Designing a minibinder against a SnoaL-like protein

The target is a SnoaL-like domain-containing protein from Cyclobacterium, possibly just one domain of it.

Target sequence: METKQQVFLKRLNEAFANSELEFILDAVTDDIQWTIVGDRVISGKEPFAKSLREMASPQPMKLEIRHMVTHGREAVVEGSMISPEGKNYSFCDIYSFNGFKDPKIKAMKSYVFEI

Starting binder, 94 residues: DEAFERIAAAAGGDLRAALQEFFNYAVDRLLEVRRRHPAGSPERRRALRRVYREFERISRRLLRRIRAAGDPELAAELLRRGARVYRLFFRDLD

Predicted structure:
């Protein structure tokens, strides 16, 4: 049984796997903060978009979502992505939303590891 | 159309890859306009109209190629994603 927020997070992660940049950009606030743990902190929509553009792949990644947990304005999605080159990444992303109705992502924290 | 040829060259002739490069290019152009011009300025509106005309021209050429290749699913993806790029432009114009 999936909530509206869980449906949105599935769609968002599919957009990441397919490099659907315009969906991702439309899903975040202008002051988005993206913390890639152990790597960098990206603040603001323009640097966020630049990072997405740099990460974009012409071929889709294979996405598997294993766990989704939502509570209030926060959520966690855990799973894996396999790149077109066959590299396997495990991820755990923590999301904070700006509100409840028609919400945008205000913050993301990503734990991503090649396995 | 020089922009379209760059998109096709970057994609190596693969229509799915060309579609992805087209949307990467569209996003880059939108962000460039936002960086160069204040929100609500007449200069931003004029720049957005120019980018919109370029976007429409390239999209039309890409759509024709996708349809000629007989790929209705990829054509639908182009149209769906194009509509979202329009919404991003409209937010800047409002």
């Amino acid at each position: 049984m999936e909530t509206k927020q869980q449906v949105f997070l599935k769609r968002l992660n599919e957009a990441f796997a397919n490099s659907e940049l315009e969906f991702i950009l439309d899903a975040v606030t202008d002051d988005i903060q993206w913390t890639i743990v152990g790597d960098r902190v990206i603040s603001g929509k323009e640097p966020f978009a630049k990072s997405l553009r740099e990460m974009a792949s012409p071929q889709p990644m294979k996405l598997e979502i294993r766990h989704m947990v939502t509570h209030g304005r926060e959520a966690v999605v855990e799973g894996s992505m396999i790149s077109p080159e066959g590299k396997n990444y495990s991820f755990c992303d923590i999301y904070s939303f700006n509100g409840f109705k028609d919400p945008k992502i205000k913050a993301m924290k990503s734990y991503v590891f090649e396995i | 159309d020089e922009a379209f040829e760059r998109i096709a060259a970057a994609a190596g002739g693969d229509l799915r890859a060309a579609l992805q490069e087209f949307f990467n290019y569209a996003v880059d152009r939108l962000l460039e306009v936002r960086r160069r011009h204040p929100a609500g300025s007449p200069e931003r509106r004029r720049a957005l109209r120019r980018v919109y005309r370029e976007f429409e021209r390239i999209s039309r050429r890409l759509l024709r190629r996708i349809r000629a290749a007989g790929d209705p699913e990829l054509a639908a993806e182009l149209l769906r994603r194009g509509a979202r790029v329009y919404r991003l432009f409209f937010r800047d114009l409002d």

The binder meets the target through helices 2 and 4. On helix 2, Gln20 hydrogen-bonds to the backbone of target Ser19, while Glu21 and Asp28 form salt bridges with target Arg53. Arginines in and just after helix 4 face target Glu20, Glu22 and Asp26. All structures are predicted, and each verdict on binding is calculated from them rather than measured.

Mutations always refer to the binder. Each variant is built on and compared with the current lead, initially the starting design.

Problem: What does p.Gln20Met/p.Asn24Asp do on helix 2?

Solution: Computed binding goes down sharply, and no reliable pose emerges. Methionine cannot reproduce the side-chain hydrogen bonding of binder Gln20 near target Ser19, while aspartate adds charge where Asn24 rests on target Arg53. Either could be responsible.

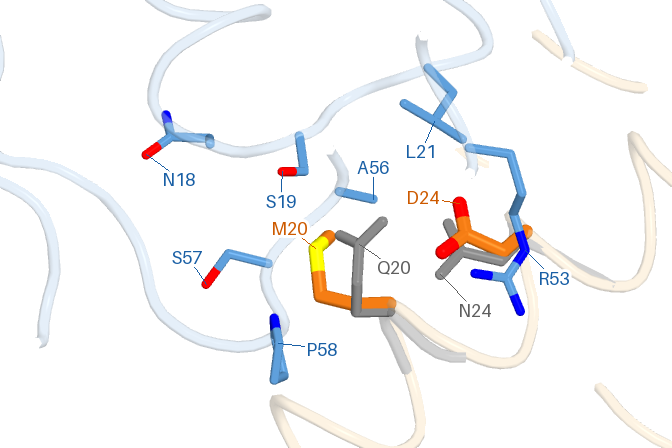
Here p.Gln20Met/p.Asn24Asp is overlaid on the earlier pose near target Ser19, Arg53 and Pro58, with old side chains gray, new ones orange and target residues blue. The close-ups each come from a single predicted structure, whose polar contacts are dashed; the text counts only contacts that most of the models share.

Problem: How does p.Arg84Tyr fare on helix 4?

Solution: It ranks far worse, with an uncertain placement. Binder Arg84 lies against target Glu22 and Phe23 and pairs with target Asp26. Tyrosine offers surface but no positive charge, suggesting that the salt bridge matters.

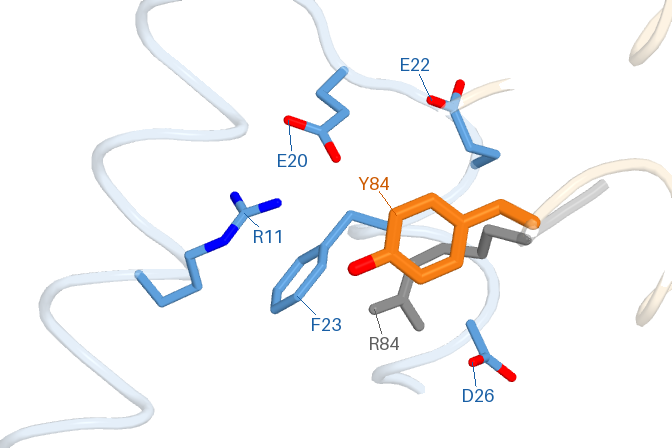
The p.Arg84Tyr mutation is overlaid on the earlier pose beside target Glu22, Phe23 and Asp26.

Problem: What follows from p.Gln20Trp/p.Arg84Trp?

Solution: The pair is computed to be strongly unfavorable, and docking is unresolved. Bulky rings replace the polar groups that engage target Ser19 and Asp26, plausibly disturbing both sites.

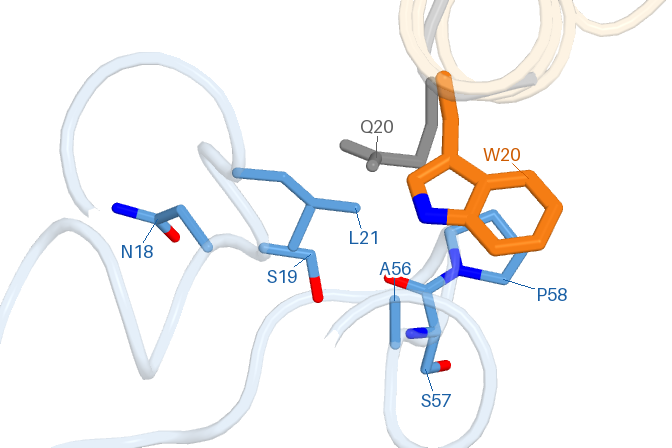
The p.Gln20Trp mutation appears near target Ser19 and Pro58.

Problem: What happens with p.Asn24Gln alone?

Solution: The variant ranks far worse and has no dependable pose. Glutamine keeps the amide of binder Asn24 but extends it by a methylene, so the fit beside target Arg53 may be sensitive to shape.

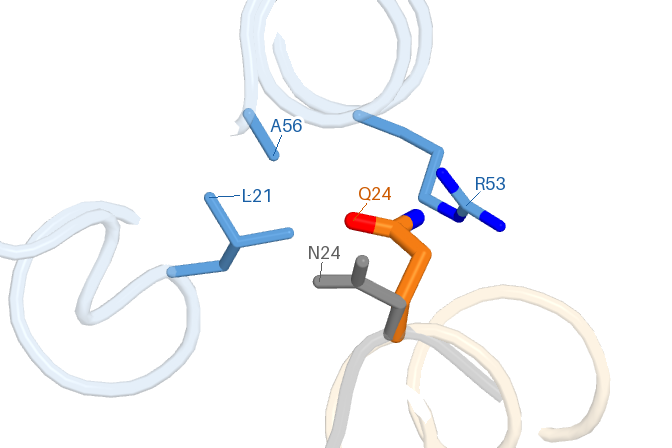
The p.Asn24Gln mutation is overlaid on the earlier pose near target Leu21 and Arg53.

Problem: Where does p.Asn24Asp/p.Asp28Gly/p.Arg35Asn/p.Arg84Gly rank?

Solution: It ranks far worse, with no trustworthy arrangement. The glycines remove side chains that pair with target Arg53 and Asp26, and may loosen both helices. Binder Arg35 only grazes target Glu46, but no single mutation can be blamed.

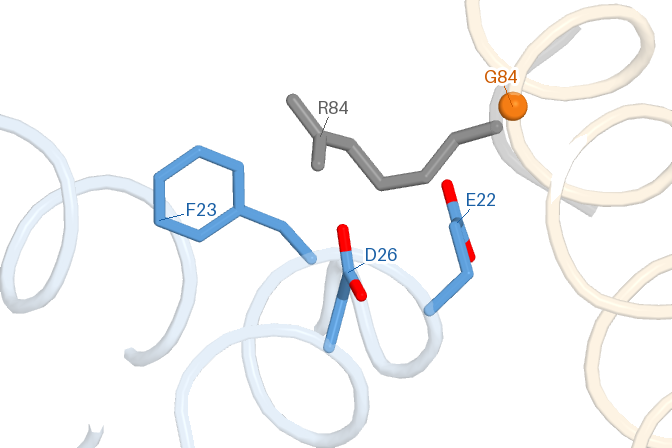
The p.Arg84Gly mutation is overlaid on the earlier pose by target Glu22, Phe23 and Asp26.

Problem: What is the effect of p.Leu31Asp/p.Arg34Glu/p.Arg80Lys/p.Arg91Leu?

Solution: Computed binding goes down steeply, leaving the pose undetermined. Binder Arg34 and Arg91 sit near the like charge of target Lys45, and Arg80 is both near target Arg11 and paired with target Glu20. Any relief from repulsion may be outweighed by losing Leu31's nonpolar contact with target Ala49 and Arg91's bridge to target Asp26.

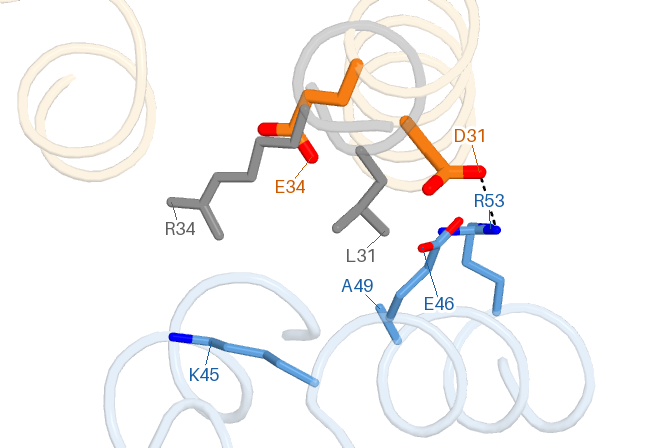
The p.Leu31Asp/p.Arg34Glu mutations appear near target Lys45, Glu46 and Ala49.

Problem: How does p.Asp28Asn/p.Arg91Gln compare?

Solution: It is computed to be very unfavorable, without a settled pose. Neutral amides cannot keep the salt bridges to target Arg53 and Asp26, so polarity alone seems insufficient at one or both positions.

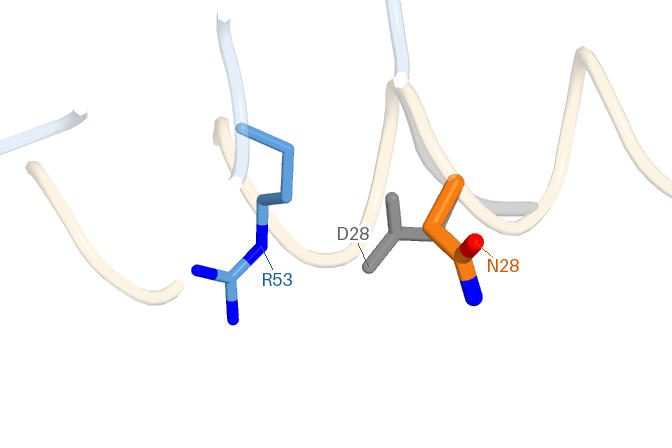
The p.Asp28Asn mutation is overlaid on the earlier pose beside target Arg53.

Problem: What comes of p.Asp14Ser/p.Val27Ser?

Solution: The variant ranks far worse and cannot be placed reliably. Binder Asp14, in a loop, just brushes target Gln59, whereas Val27 rests against target Leu25. Losing that hydrophobic contact is a plausible cause.

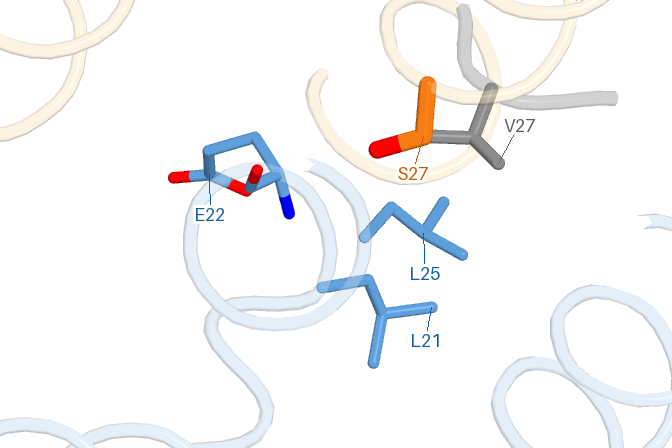
The p.Val27Ser mutation appears near target Leu21, Glu22 and Leu25.

Problem: What does p.Gln20Asn/p.Leu79Arg do?

Solution: Computed binding goes up, making this the current lead. The shorter amide at binder position 20 hydrogen-bonds to the backbone of target Pro58 instead of Ser19, and binder Asn24 gains contact with target Leu21. Position 79 has no lasting target contact before or after, though its contribution is not separated.

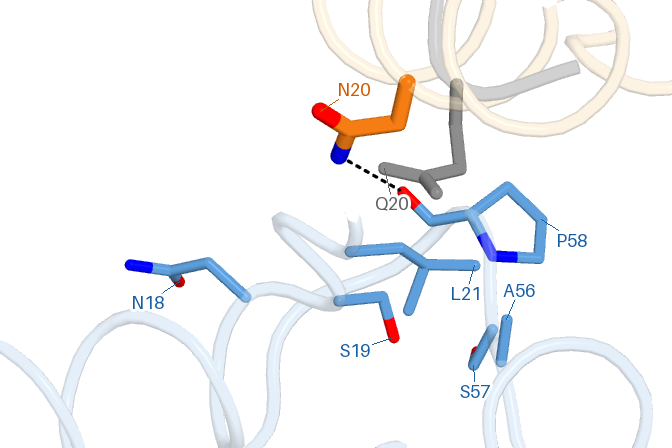
The p.Gln20Asn mutation appears near target Ser19, Leu21 and Pro58.

Problem: How does p.Ala10Phe/p.Leu88Phe fare?

Solution: It ranks far worse. Binder Phe10 reaches target Pro58 from helix 1, and Arg87 gains a bridge to target Asp26. However, Phe88 lies on target Leu25 and Lys45, whereas leucine covers target Glu22 and Asp26. The new contacts may not compensate for that shift.

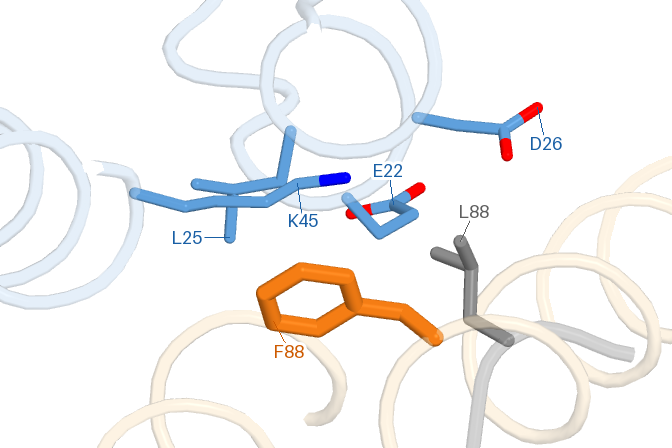
The p.Leu88Phe mutation appears among target Glu22, Leu25, Asp26 and Lys45.

Problem: What results from p.Glu2Ala/p.Val27Leu/p.Arg34Lys/p.Arg35Asp?

Solution: The set is computed to be favorable and becomes the current lead. Binder Leu27 reaches target Leu21 and Arg53 in place of Leu25, Lys34 pairs with target Glu46, and Asp35 pairs with target Lys50. Position 2 stays off the interface.

Elsewhere, binder Arg44 bridges to target Glu46, Arg87 bridges to target Asp26, and Leu31 meets target Arg53, although Asn24 loses its packing. Better charge matching and a longer hydrophobic side chain could both contribute.

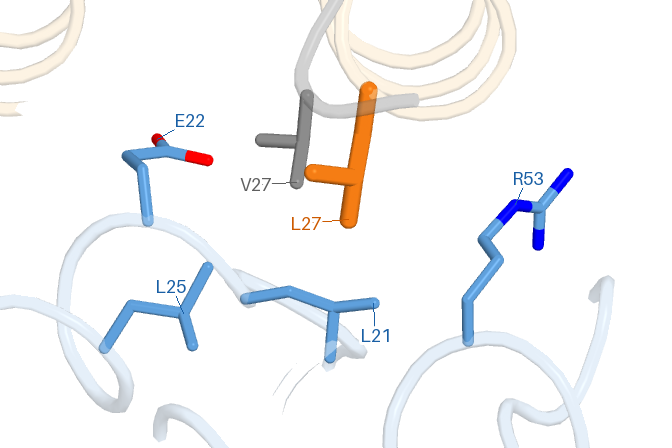
The p.Val27Leu mutation appears near target Leu21, Leu25 and Arg53.

Problem: What happens with p.Arg87Lys/p.Leu88Lys?

Solution: Computed binding goes down greatly, and the pose becomes uncertain. Lysine keeps the charge with which binder Arg87 engages target Asp26, but changes its geometry. At position 88, it puts charge into leucine's contact with target Glu22, Leu25 and Asp26, which may be costly.

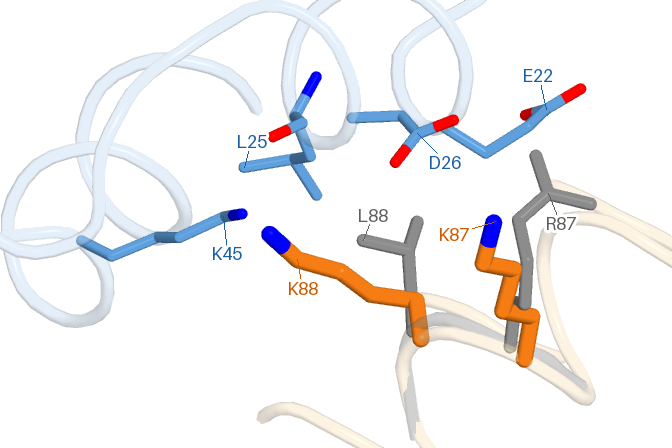
The p.Arg87Lys/p.Leu88Lys mutations are overlaid on the earlier pose near target Glu22, Leu25 and Asp26.

Problem: Where does p.Leu31Arg/p.Arg84Lys rank?

Solution: It ranks far worse, lacking a credible pose. Binder Leu31 nestles against target Ala49, Lys50 and Arg53, where arginine could meet repulsion. Lys84 stays positive but lacks the flat guanidinium group that arginine presents to target Asp26.

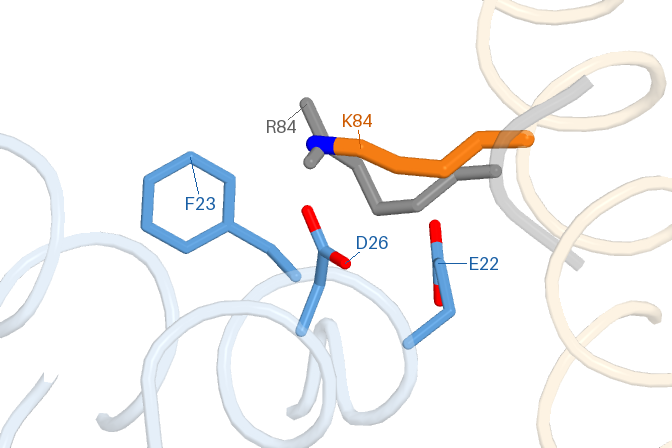
The p.Arg84Lys mutation appears beside target Glu22, Phe23 and Asp26.

Problem: What is the effect of p.Arg84Ile/p.Phe89Gln?

Solution: The pair is computed to be strongly unfavorable. Binder Ile84 still touches target Glu22, Phe23 and Asp26, but the salt bridge disappears. Gln89 loses phenylalanine's faint contact with target Leu25, and binder Lys34 loses its bridge to target Glu46. Packing alone appears inadequate at position 84.

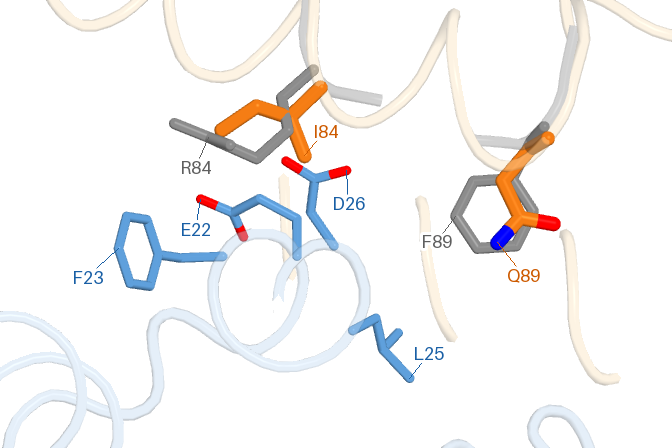
The p.Arg84Ile/p.Phe89Gln mutations appear near target Phe23, Leu25 and Asp26.

Problem: How does p.Arg81Lys/p.Arg87Gln compare?

Solution: It ranks worse. Binder Lys81 retains the bridge to target Glu22 and adds one to target Glu20, which binder Arg80 lets go. Neutral Gln87 loses target Asp26, a plausible cost amid several other contact shifts.

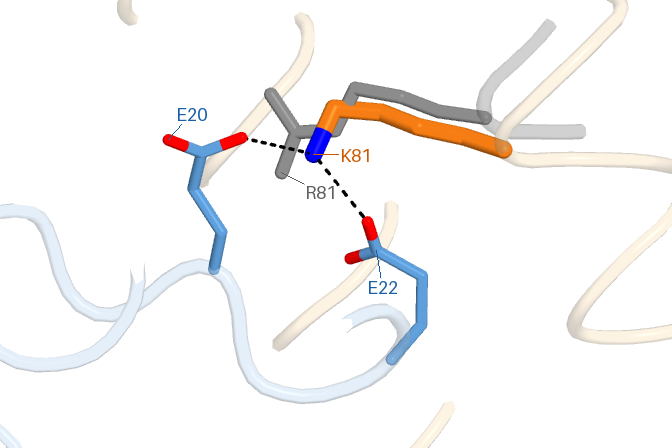
The p.Arg81Lys mutation appears beside target Glu20 and Glu22.

Problem: What follows from p.Ala2Glu/p.Ala8Met/p.Ala9Glu/p.Lys34Arg?

Solution: Computed binding stays about level, and the current lead is retained. The helix 1 positions make no persistent target contact. Binder Arg34 only skims target Glu46, suggesting that lysine's salt bridge there is dispensable in this combination.

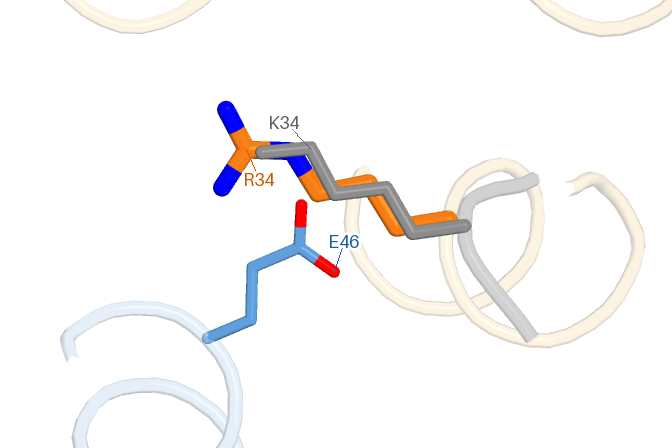
The p.Lys34Arg mutation appears near target Glu46.

Problem: What does p.Asn24His do alone?

Solution: Computed binding goes up, and the variant becomes the current lead. Binder Asn24 only grazes target Ser19 and Arg53. Histidine hydrogen-bonds to that serine's backbone and rests on target Leu21 and Arg53. Binder Phe23 and Leu27 also gain contact with target Glu22 and Leu25, respectively. A compact polar ring may supply a fit that the flexible glutamine, tested on the starting design, does not.

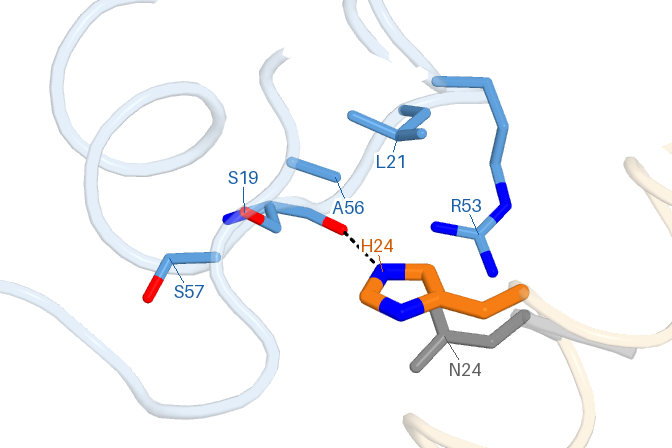
The p.Asn24His mutation appears among target Ser19, Leu21 and Arg53.

Problem: How does p.Arg6Ala/p.Leu30Ile fare?

Solution: It ranks better and is carried forward as the current lead. Neither position, on helices 1 and 2, touches the target consistently before or after, so the contacts do not explain the gain.

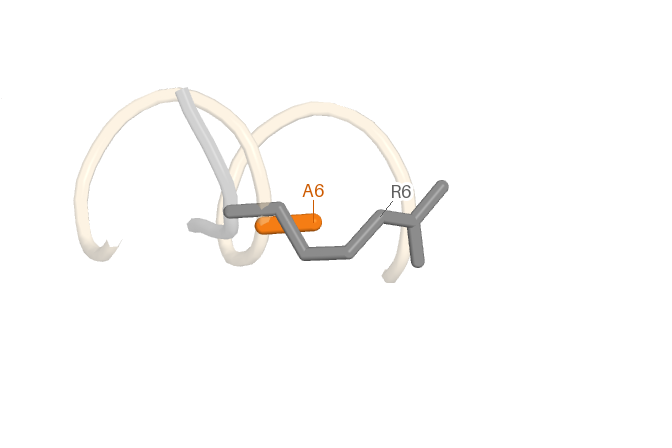
The p.Arg6Ala mutation is shown with no target residue close enough to draw.

Problem: What results from p.Leu31Tyr/p.Leu88Val?

Solution: Computed binding goes down. Binder Tyr31 trades target Lys50 for Glu46, and the smaller Val88 keeps target Asp26 but loses Glu22. Despite some new contacts, binder His24, Leu27 and Asp28 all stop packing against target Arg53, and Asp35 nears the like charge of target Glu46. The larger ring may disturb how helix 2 sits.

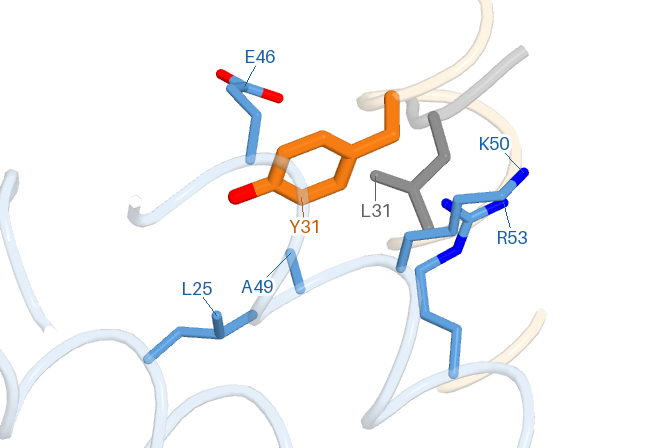
The p.Leu31Tyr mutation appears near target Glu46, Ala49, Lys50 and Arg53.

The best design overall carries p.Glu2Ala/p.Arg6Ala/p.Gln20Asn/p.Asn24His/p.Val27Leu/p.Leu30Ile/p.Arg34Lys/p.Arg35Asp/p.Leu79Arg. It ranks far better than the start and has a confidently predicted interface.

Final sequence: DAAFEAIAAAAGGDLRAALNEFFHYALDRILEVKDRHPAGSPERRRALRRVYREFERISRRLLRRIRAAGDPELAAELRRRGARVYRLFFRDLD

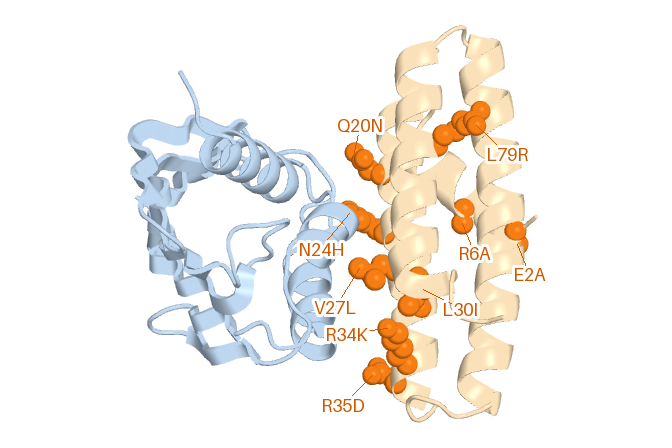
The final complex shows the target in pale blue, the binder in pale orange and side chains that differ from the start as orange spheres.

On helix 2, the predictions favor a polar ring and nonpolar side chains gathered around target Arg53: binder His24, which also reaches the backbone of target Ser19, with Leu27 against target Leu21 and Leu25, and Leu31 against target Ala49. Matching charges accompany them, with binder Asp28 facing target Arg53, Asp35 facing target Lys50, and helix 3's Arg44 facing target Glu46.

On helix 4, they favor arginines at binder positions 81, 84 and 87 opposite target Glu22 and Asp26, with Val85 and Leu88 providing packing. Every variant replacing Arg84 ranks far worse, although only tyrosine is tested alone.

The predictions argue against neutralizing the charges at binder positions 28, 84 and 87, putting serine at 27, or replacing Leu31 or Leu88 with charged or aromatic residues. Most of these cautions come from combined mutations, so they are less certain for any one position.